# An antibody Fv against an enterococcal HNH endonuclease

A tryptophan sat on a helix near the C-terminus of the target, an HNH endonuclease from Enterococcus, represented here by what may be a single domain. Around it, charged and aromatic side chains from helices and loops formed the site addressed by an antibody Fv. Nothing here was measured: the structures were modelled, and every verdict on binding is a prediction drawn from the modelled interface.

Target sequence: MPIDSFYKSKRWIKKKNAILRRYQYECQESKRYGIRVKAEMVHHIYPRKEYPELAFVDWNLLPLTHKKHNMFHDRENDEIIGEGLYWQRKRQKEFERWKKDRESPPPFEI

Starting Fv: VH: EVQLVESGGGLVQPGGSLRLSCAASGFTVSNYAMHWVRQAPGQGLEWVAYILAFFEKTSYADSVKGRFTISADTSKNTAYLQMNSLRAEDTAVYYCARQYRMNPFSSTGFVFAYWGQGTLVTVSS VL: DIQMTQSPSSLSASVGDRVTITCRASQSIYNYLAWYQQKPGKAPKLLIYSASTLQSGVPSRFSGSRSGTDFTLTISSLQPEDFATYYCQQSRRFSDIITFGQGTKVEIK

Predicted complex (target, then binder):
């Protein structure tokens, strides 16, 4: 899997570290089951590829372990699956509000 | 393999009711937007409704709003279209179709890669 | 409430011809447009989505393009299996309403 230059950007690294700190470096999916485990990454609940406008939006960012993140994805079909859908439903009100309040230009339209 | 099989079509009088079923296999119905699309004899395609069951979201074309109700039963992996107050202009082949990509609110728009073979509804005296 | 005006309603062509079908949207839909092929007695088949992206398994003689609110399906060299009716379909991002064009019947000359 090629590493996207977005994830190496100063802006993303700063945002990721701020989000990790805000959640006390805890995996939020493990926390749902009463297990305290250090988060290893920050997941986009609504995927960045489909929703670039939400790439830096706090309610869309979720600290996870790599193991939990992998369980959220069907990499062959590039889809969110399993408990990834639960988190999308959990943020559905924020997503609908954002959608309602904005014109939604395509990802690369100037 | 994704498969969609419609059933429940038939002849019904104006003002009557009919329920269509779309039995799905190869995926979980509640996780995808499920659509009904109809085609009157010799005419073009008309979108009717969709349901995104896991997210409790539905939408209807103005031509059917208030008369048709889309639903899903996850235990049977089946979507339904309840059609009430039927009119002659509702006569059509009704197709069930699945959204191509992940739920919800696809950034590519709703795209129908998977279709059933259709079921005929005839509304006539 | 987005109207899709598809033209022509029908055309006659020979094998090998270049065929062009146009859809115009009544409002901006950016690239949220798909093209379908339908043969008699069969369900529609997806050809192109996002205005210009070919669906897997679709021959490269099919192409799609966008200029503002005008969308074009082109068949570069018509084949015998391409005689069918073609539909455009929009679903503007975040609109819960889907609209099809009226269709274009491509017939053998």
């Amino acid at each position: 899997m090629p590493i996207d230059s977005f994830y190496k950007s100063k802006r993303w690294i700063k945002k990721k570290n701020a989000i990790l700190r805000r959640y006390q470096y805890e995996c939020q999916e493990s926390k749902r089951y009463g297990i305290r485990v250090k988060a290893e990454m920050v997941h986009h609940i609504y995927p960045r590829k489909e929703y670039p406008e939400l790439a830096f939006v706090d309610w869309n960012l979720l600290p996870l372990t790599h193991k939990k993140h992998n369980m959220f994805h069907d990499r062959e079909n590039d889809e969110i699956i399993g408990e990834g859908l639960y988190w999308q439903r959990k943020r559905q009100k924020e997503f609908e509000r954002w959608k309602k309040d904005r014109e939604s230009p395509p990802p690369f339209e100037i | 393999e994704v498969q969609l099989v419609e059933s429940g079509g038939g002849l019904v009088q104006p003002g009557g009711s009919l329920r269509l079923s779309c039995a799905a296999s190869g995926f979980t119905v509640s996780n995808y937007a499920m659509h009904w699309v109809r085609q009157a004899p010799g005419q073009g395609l008309e979108w009717v409704a969709y349901i995104l069951a896991f997210f409790e979201k539905t939408s209807y074309a103005d031509s059917v709003k208030g008369r048709f109700t889309i639903s899903a039963d996850t235990s049977k992996n089946t979507a339904y279209l309840q059609m009430n107050s039927l009119r002659a202009e509702d006569t059509a082949v009704y197709y069930c179709a699945r959204q191509y990509r992940m739920n919800p609110f696809s950034s590519t728009g709703f795209v129908f890669a998977y279709w059933g073979q259709g079921t005929l509804v005839t509304v006539s005296s | 409430d987005i109207q899709m005006t598809q033209s022509p309603s029908s055309l006659s062509a020979s094998v090998g011809d270049r065929v062009t079908i146009t859809c115009r949207a009544s409002q901006s839909i950016y690239n949220y447009l798909a093209w379908y092929q339908q043969k008699p007695g069969k369900a529609p088949k997806l050809l192109i989505y996002s205005a210009s992206t070919l669906q897997s398994g679709v021959p490269s003689r099919f192409s799609g393009s966008r200029s503002g609110t005008d969308f074009t399906l082109t068949i570069s060299s018509l084949q015998p299996e391409d005689f069918a009716t073609y539909y455009c379909q929009q679903s503007r991002r975040f609109s819960d309403i889907i609209t099809f064009g009226q269709g274009t019947k491509v017939e053998i000359k």

HC and LC denote the binder's heavy and light chains, each numbered sequentially. At the start, CDR-H2 lay along the target from Leu85 to Lys99, HC Phe105 touched target Tyr46 and Phe95, and LC Phe94 rested against target Tyr51, Trp98 and Lys99. Each step edited the best design so far, called the template, and was judged against it.

## 1. HC Glu56 and Gln99

For arginine in place of HC Glu56 and aspartate in place of HC Gln99, the model expected binding to rise. In CDR-H2, Glu56 had formed a salt bridge with target Arg89, whereas the arginine brought two positive charges close together, normally a penalty. Position 99, in CDR-H3, made no steady contact in either form. The contacts therefore did not explain the gain, and neither edit could be credited alone. Both entered the template.

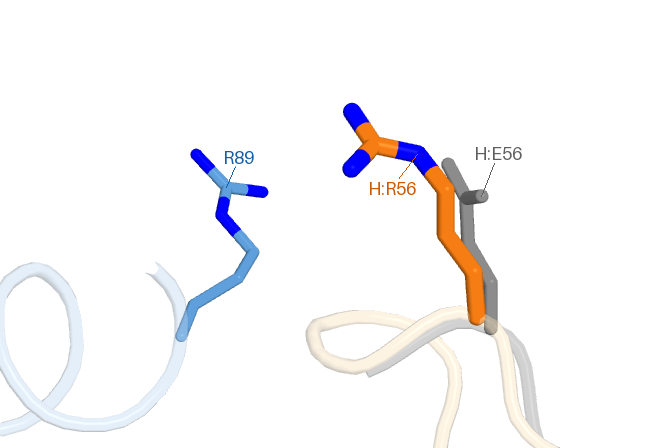
Arginine in place of HC Glu56 beside target Arg89, with the old side chain gray, the new one orange and target residues blue. Each close-up shows one of several predicted models, with close polar atoms joined by dashes; the text follows the consensus of the predictions, so the two can differ.

## 2. HC Phe54, Lys57 and Ser106

Swapped into the template, tryptophan in place of HC Phe54, histidine in place of HC Lys57 and arginine in place of HC Ser106 severely impaired predicted binding. The model could no longer place the Fv reliably. Phe54 had nestled against target Leu85, Tyr86 and Arg89, with a backbone hydrogen bond to the last. Lys57 had paired with target Glu96, close to the like-charged Lys99, and Ser106 had grazed target Glu50 and Tyr51. Added bulk or the loss of a full charge at 57 could have been responsible. All three edits were discarded.

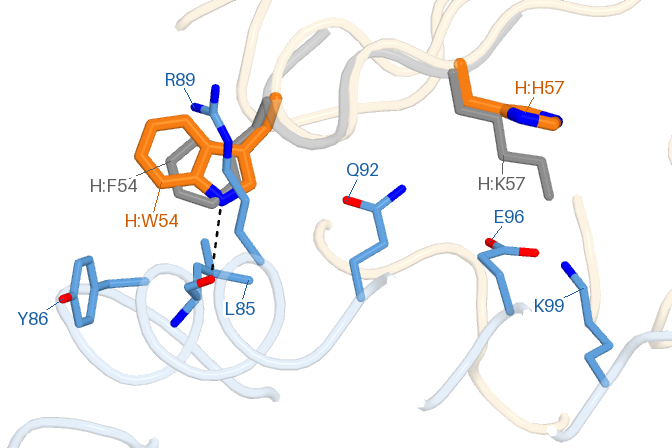
Tryptophan at HC 54 and histidine at HC 57, with target Leu85, Tyr86, Arg89, Gln92, Glu96 and Lys99.

## 3. HC Thr108

The variant with glycine in place of HC Thr108 showed essentially unchanged predicted binding. This CDR-H3 threonine had no steady partner, and the glycine only brushed target Glu50. HC Met102 lost its packing against target Glu79, apparently at little net cost. The template kept threonine.

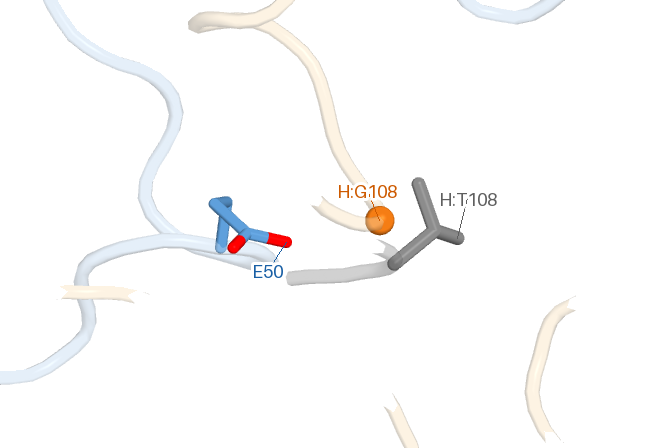
Glycine in place of HC Thr108, near target Glu50.

## 4. HC Phe54 and LC Asp96

With asparagine in place of HC Phe54 and histidine in place of LC Asp96, binding was expected to fall steeply, and no trustworthy complex emerged. A small polar amide offers little of the surface that the phenyl ring had presented to target Leu85, Tyr86 and Arg89. Asp96, in CDR-L3, had been only at the fringe of target Lys99, so position 54 was the likelier cause, though unproven. Neither edit was kept.

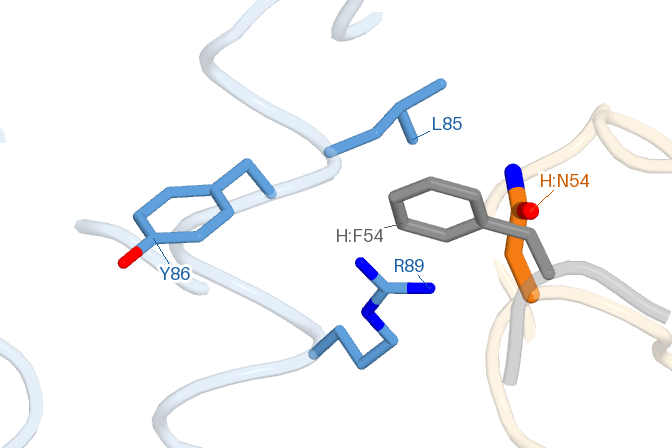
Asparagine at HC 54, laid onto the template's pose, with target Leu85, Tyr86 and Arg89.

## 5. HC Phe55 and Lys57

Introducing tryptophan in place of HC Phe55 and asparagine in place of HC Lys57 sharply weakened predicted binding and left the pose uncertain. Phe55 had lain across target Gln88, Arg89 and Gln92, its backbone hydrogen-bonded to Gln92. The larger indole may have fitted poorly, and neutral asparagine could not reproduce the salt bridge to target Glu96. The template stood.

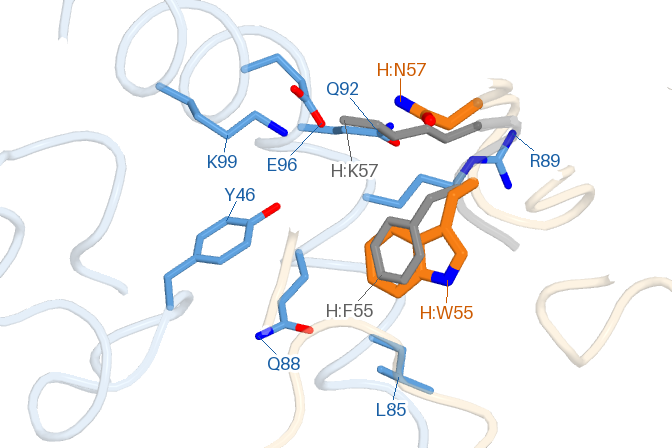
Tryptophan at HC 55 and asparagine at HC 57, with target residues including Gln88, Arg89, Gln92 and Glu96.

## 6. HC Lys57 and Ser107

The variant with isoleucine in place of HC Lys57 and threonine in place of HC Ser107 showed greatly reduced predicted binding. Isoleucine gave up the salt bridge and scarcely reached target Gln92 and Glu96. In CDR-H3, the serine's hydrogen bond to target Glu50 gave way to a backbone bond and packing against target Lys49 and Glu50, while HC Met102 again left target Glu79. Three replacements of Lys57 had now accompanied large losses, suggesting that its charge mattered, although none was tested alone. Both edits were dropped.

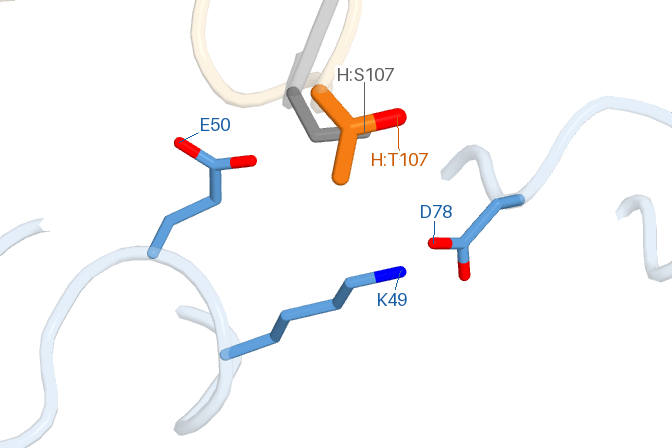
Threonine in place of HC Ser107, with the old binder laid onto the new pose beside target Lys49, Glu50 and Asp78.

## 7. HC Phe54

For tryptophan in place of HC Phe54, this time alone, the model expected binding to fall. The indole preserved the packing on target Leu85, Tyr86 and Arg89 and the backbone bond to Arg89, and even added a hydrogen bond to the Leu85 backbone. These contacts gave no reason for the loss, though the larger ring may have been a less comfortable fit. The decline was milder than in step 2, implying that the other edits there had contributed. Phenylalanine stayed.

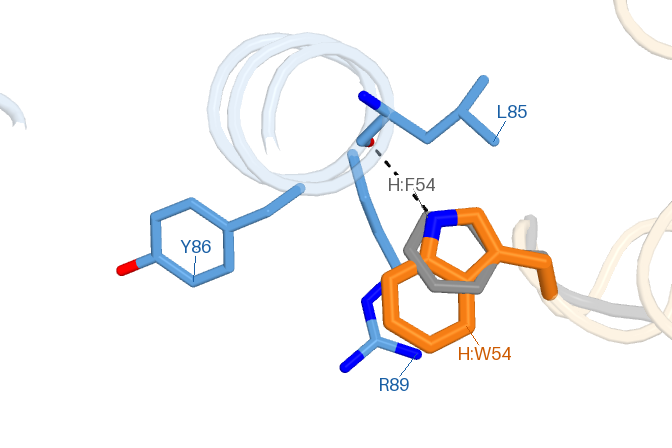
Tryptophan in place of HC Phe54, against target Leu85, Tyr86 and Arg89.

## 8. HC Asn31, HC Phe105 and LC Phe94

Placed together in the template, lysine in place of HC Asn31, glutamate in place of HC Phe105 and leucine in place of LC Phe94 impaired predicted binding. In CDR-H1, the lysine made only glancing contact with target Leu85, where asparagine had packed. Glu105 still touched target Tyr51 and Phe95 but lost the backbone bond to Tyr51, and its new salt bridge to target Lys99 came with an unfavorable neighbor, Glu96. Leu94 kept target Lys99 but exchanged Trp98 for Arg102 and Glu103. The contact between HC Met102 and target Glu79 also lapsed. Removing two rings from an aromatic patch plausibly outweighed the new ion pair, and the set was rejected.

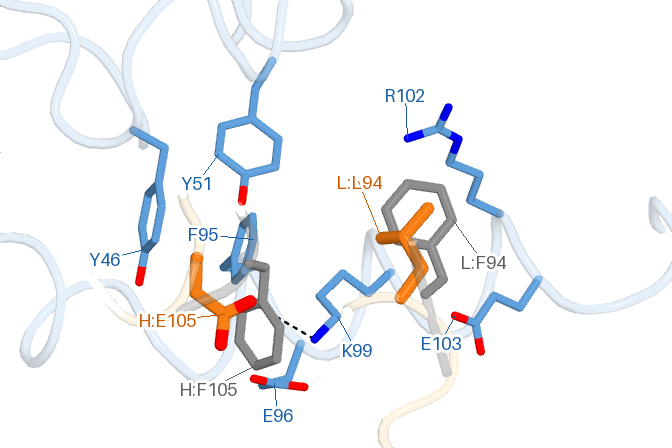
Glutamate at HC 105 and leucine at LC 94, with target residues including Tyr51, Phe95, Glu96, Lys99 and Arg102.

## 9. HC Phe55 and LC Arg93

The variant carrying histidine in place of HC Phe55 and leucine in place of LC Arg93 showed far weaker predicted binding, with no dependable pose. Histidine offered a smaller, more polar ring to target Gln88, Arg89 and Gln92. Leucine could supply neither the arginine's salt bridge to target Glu53 nor its hydrogen bond to the target Glu50 backbone. Either loss might have sufficed, and the template was unchanged.

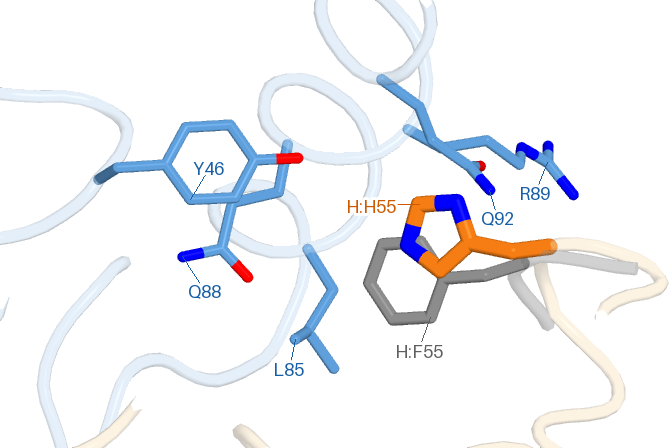
Histidine at HC 55, laid onto the template's pose, with target Tyr46, Leu85, Gln88, Arg89 and Gln92.

## 10. HC Asn31

With lysine in place of HC Asn31 as the only edit, the model expected binding to rise. Lysine packed against target Leu85 as asparagine had, something its methylene chain is suited to. Elsewhere, LC Tyr30 gained contact with target Ile110, so the benefit may have come from a small shift of the whole Fv. The result also pointed to the two aromatic replacements as the trouble in step 8. Lys31 joined the template.

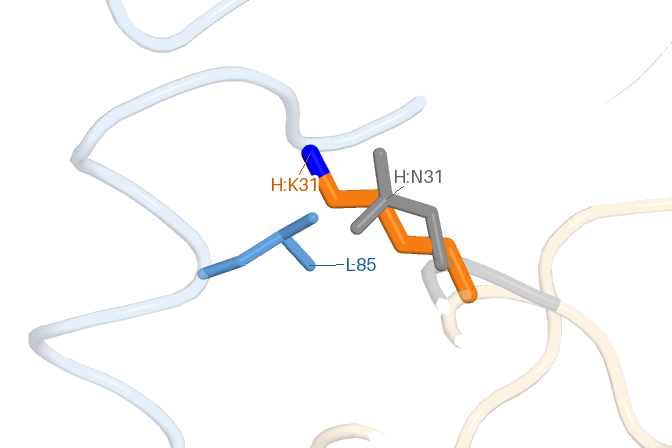
Lysine in place of HC Asn31, beside target Leu85.

## 11. HC Tyr100

Swapped into the template, leucine in place of HC Tyr100 lowered predicted binding. Neither residue had a steady target contact, so the effect was presumably indirect, through the shape of CDR-H3. Neighboring HC Arg101 lost its salt bridge to target Glu50 and its hydrogen bond to the target Asp78 backbone. LC Tyr30 left target Ile110, while LC Arg93 gained packing on target Tyr51. The edit was set aside.

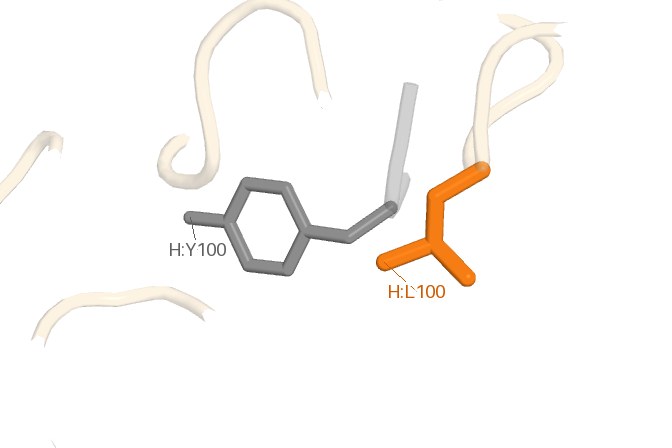
Leucine in place of HC Tyr100, with no target residue close enough to be drawn.

## 12. HC Phe54, HC Arg56 and LC Ser28

The variant with isoleucine in place of HC Phe54, tyrosine in place of HC Arg56 and glycine in place of LC Ser28 showed much poorer predicted binding. Isoleucine retained only target Leu85, losing Tyr86 and both the packing and backbone bond with Arg89. Tyr56 packed on Arg89 as the arginine had, and replaced the like-charge pairing with a hydrogen bond. LC position 28 made no steady contact either way. HC Met102 also lost a backbone bond to target Glu79, and LC Phe94 parted from target Tyr51. The missing flat ring at 54 seemed the likeliest cause, and no edit was retained.

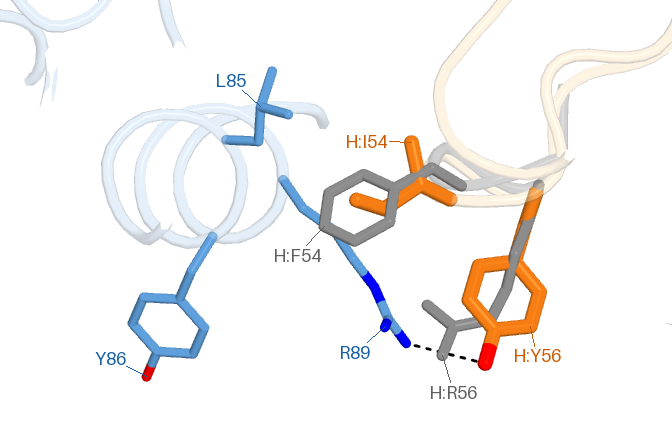
Isoleucine at HC 54 and tyrosine at HC 56, with target Leu85, Tyr86 and Arg89.

## 13. HC Thr108 and LC Tyr30

For glycine in place of HC Thr108 and asparagine in place of LC Tyr30, the model expected binding to fall. The CDR-L1 tyrosine had rested on Glu109 and Ile110 at the target's C-terminus, and the shorter asparagine held neither. Position 108 stayed out of steady contact, and HC Arg101 again lost target Glu50 and Asp78. Because the glycine had been neutral in an earlier template, suspicion fell mainly on the loss of tyrosine. The template stood.

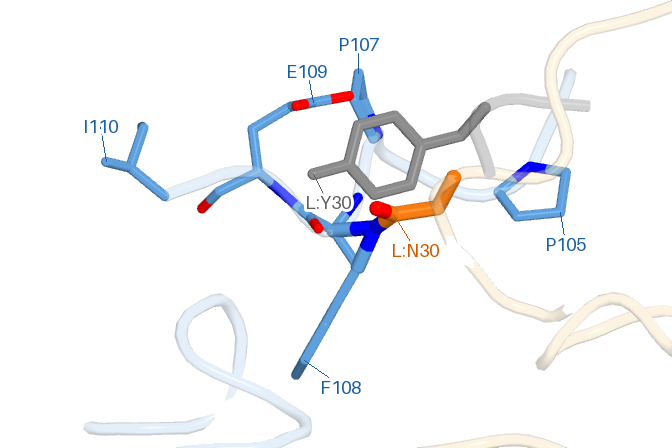
Asparagine in place of LC Tyr30, with target Pro105, Pro107, Phe108, Glu109 and Ile110.

## 14. HC Tyr100, Thr108 and Phe112

Introduced together, leucine in place of HC Tyr100, glycine in place of HC Thr108 and leucine in place of HC Phe112 boosted predicted binding. None of these CDR-H3 positions had held the target, and afterwards only Gly108 grazed target Glu50. Around them, however, HC Asn103 and Ser106 gained hydrogen bonds to target Gln88, and LC Tyr32 gained one to target Glu50. LC Phe94 left target Tyr51, and HC Arg101 lost target Glu50 and Asp78, so those contacts were evidently dispensable here.

Three smaller side chains may have let the loop settle differently. Leu100 alone had been unfavorable, Gly108 alone neutral and Leu112 never isolated, so the credit belonged to the combination, which became the template.

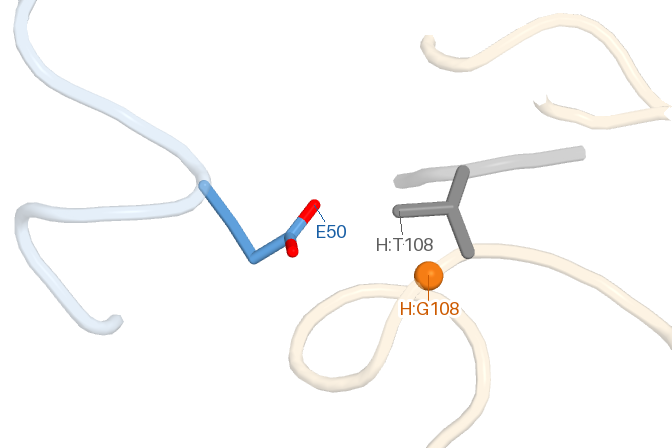
Glycine in place of HC Thr108, near target Glu50.

## 15. HC Ser30

The variant with asparagine in place of HC Ser30 showed about the same predicted binding. Neither small polar residue made steady contact from this CDR-H1 position, consistent with the indifferent result. Serine was kept.

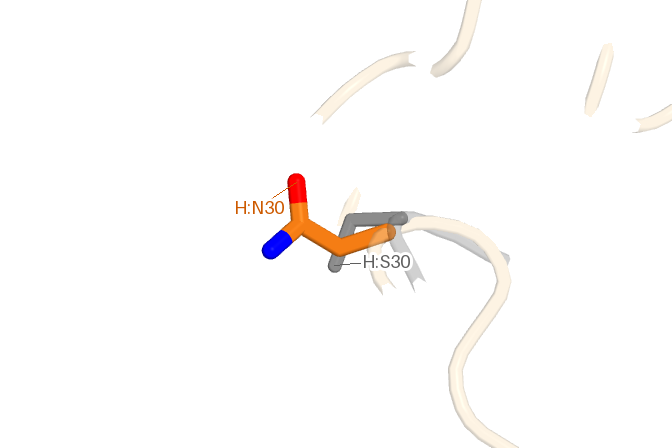
Asparagine in place of HC Ser30, with no target residue near enough to be drawn.

## What the target asked of a binder

The best design was that of step 14, carrying HC Lys31, Arg56, Asp99, Leu100, Gly108 and Leu112 with an unaltered LC. It had a confidently modelled interface and was predicted to bind far better than the starting Fv.

Final Fv: VH: EVQLVESGGGLVQPGGSLRLSCAASGFTVSKYAMHWVRQAPGQGLEWVAYILAFFRKTSYADSVKGRFTISADTSKNTAYLQMNSLRAEDTAVYYCARDLRMNPFSSGGFVLAYWGQGTLVTVSS VL: DIQMTQSPSSLSASVGDRVTITCRASQSIYNYLAWYQQKPGKAPKLLIYSASTLQSGVPSRFSGSRSGTDFTLTISSLQPEDFATYYCQQSRRFSDIITFGQGTKVEIK

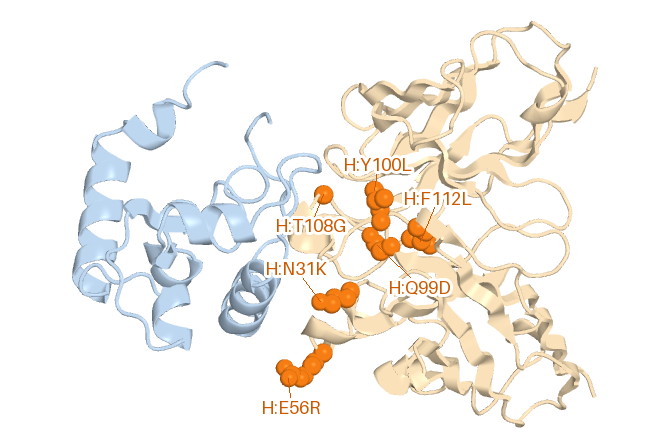
The final complex, with the target pale blue, the binder pale orange and side chains that differ from the start as orange spheres.

The predictions favored phenylalanines at HC 54 and 55, lying on the target helix from Leu85 to Gln92 and hydrogen-bonded to it through their backbones. They also favored aromatic rings at HC 105 against target Phe95, at LC 94 against target Trp98 and at LC 30 against target Ile110. Long positive side chains suited HC 57 and LC 93, opposite target Glu96 and Glu53. Of these seven positions, only HC 54 was edited alone, so the other preferences were less certain.

Polar contacts completed the modelled interface: HC Asn103 and Ser106 with target Gln88, LC Tyr32 with target Glu50, LC Asp96 with target Lys99, and the HC Met102 backbone with target Glu79. The predicted gains came from lysine at HC 31, the paired edits at HC 56 and 99, and the joint trimming of CDR-H3. The predictions argued against resizing the contact rings, removing the charges at HC 57 and LC 93, or adopting Leu100 by itself. An added hydrogen bond or salt bridge was no guarantee of better predicted binding.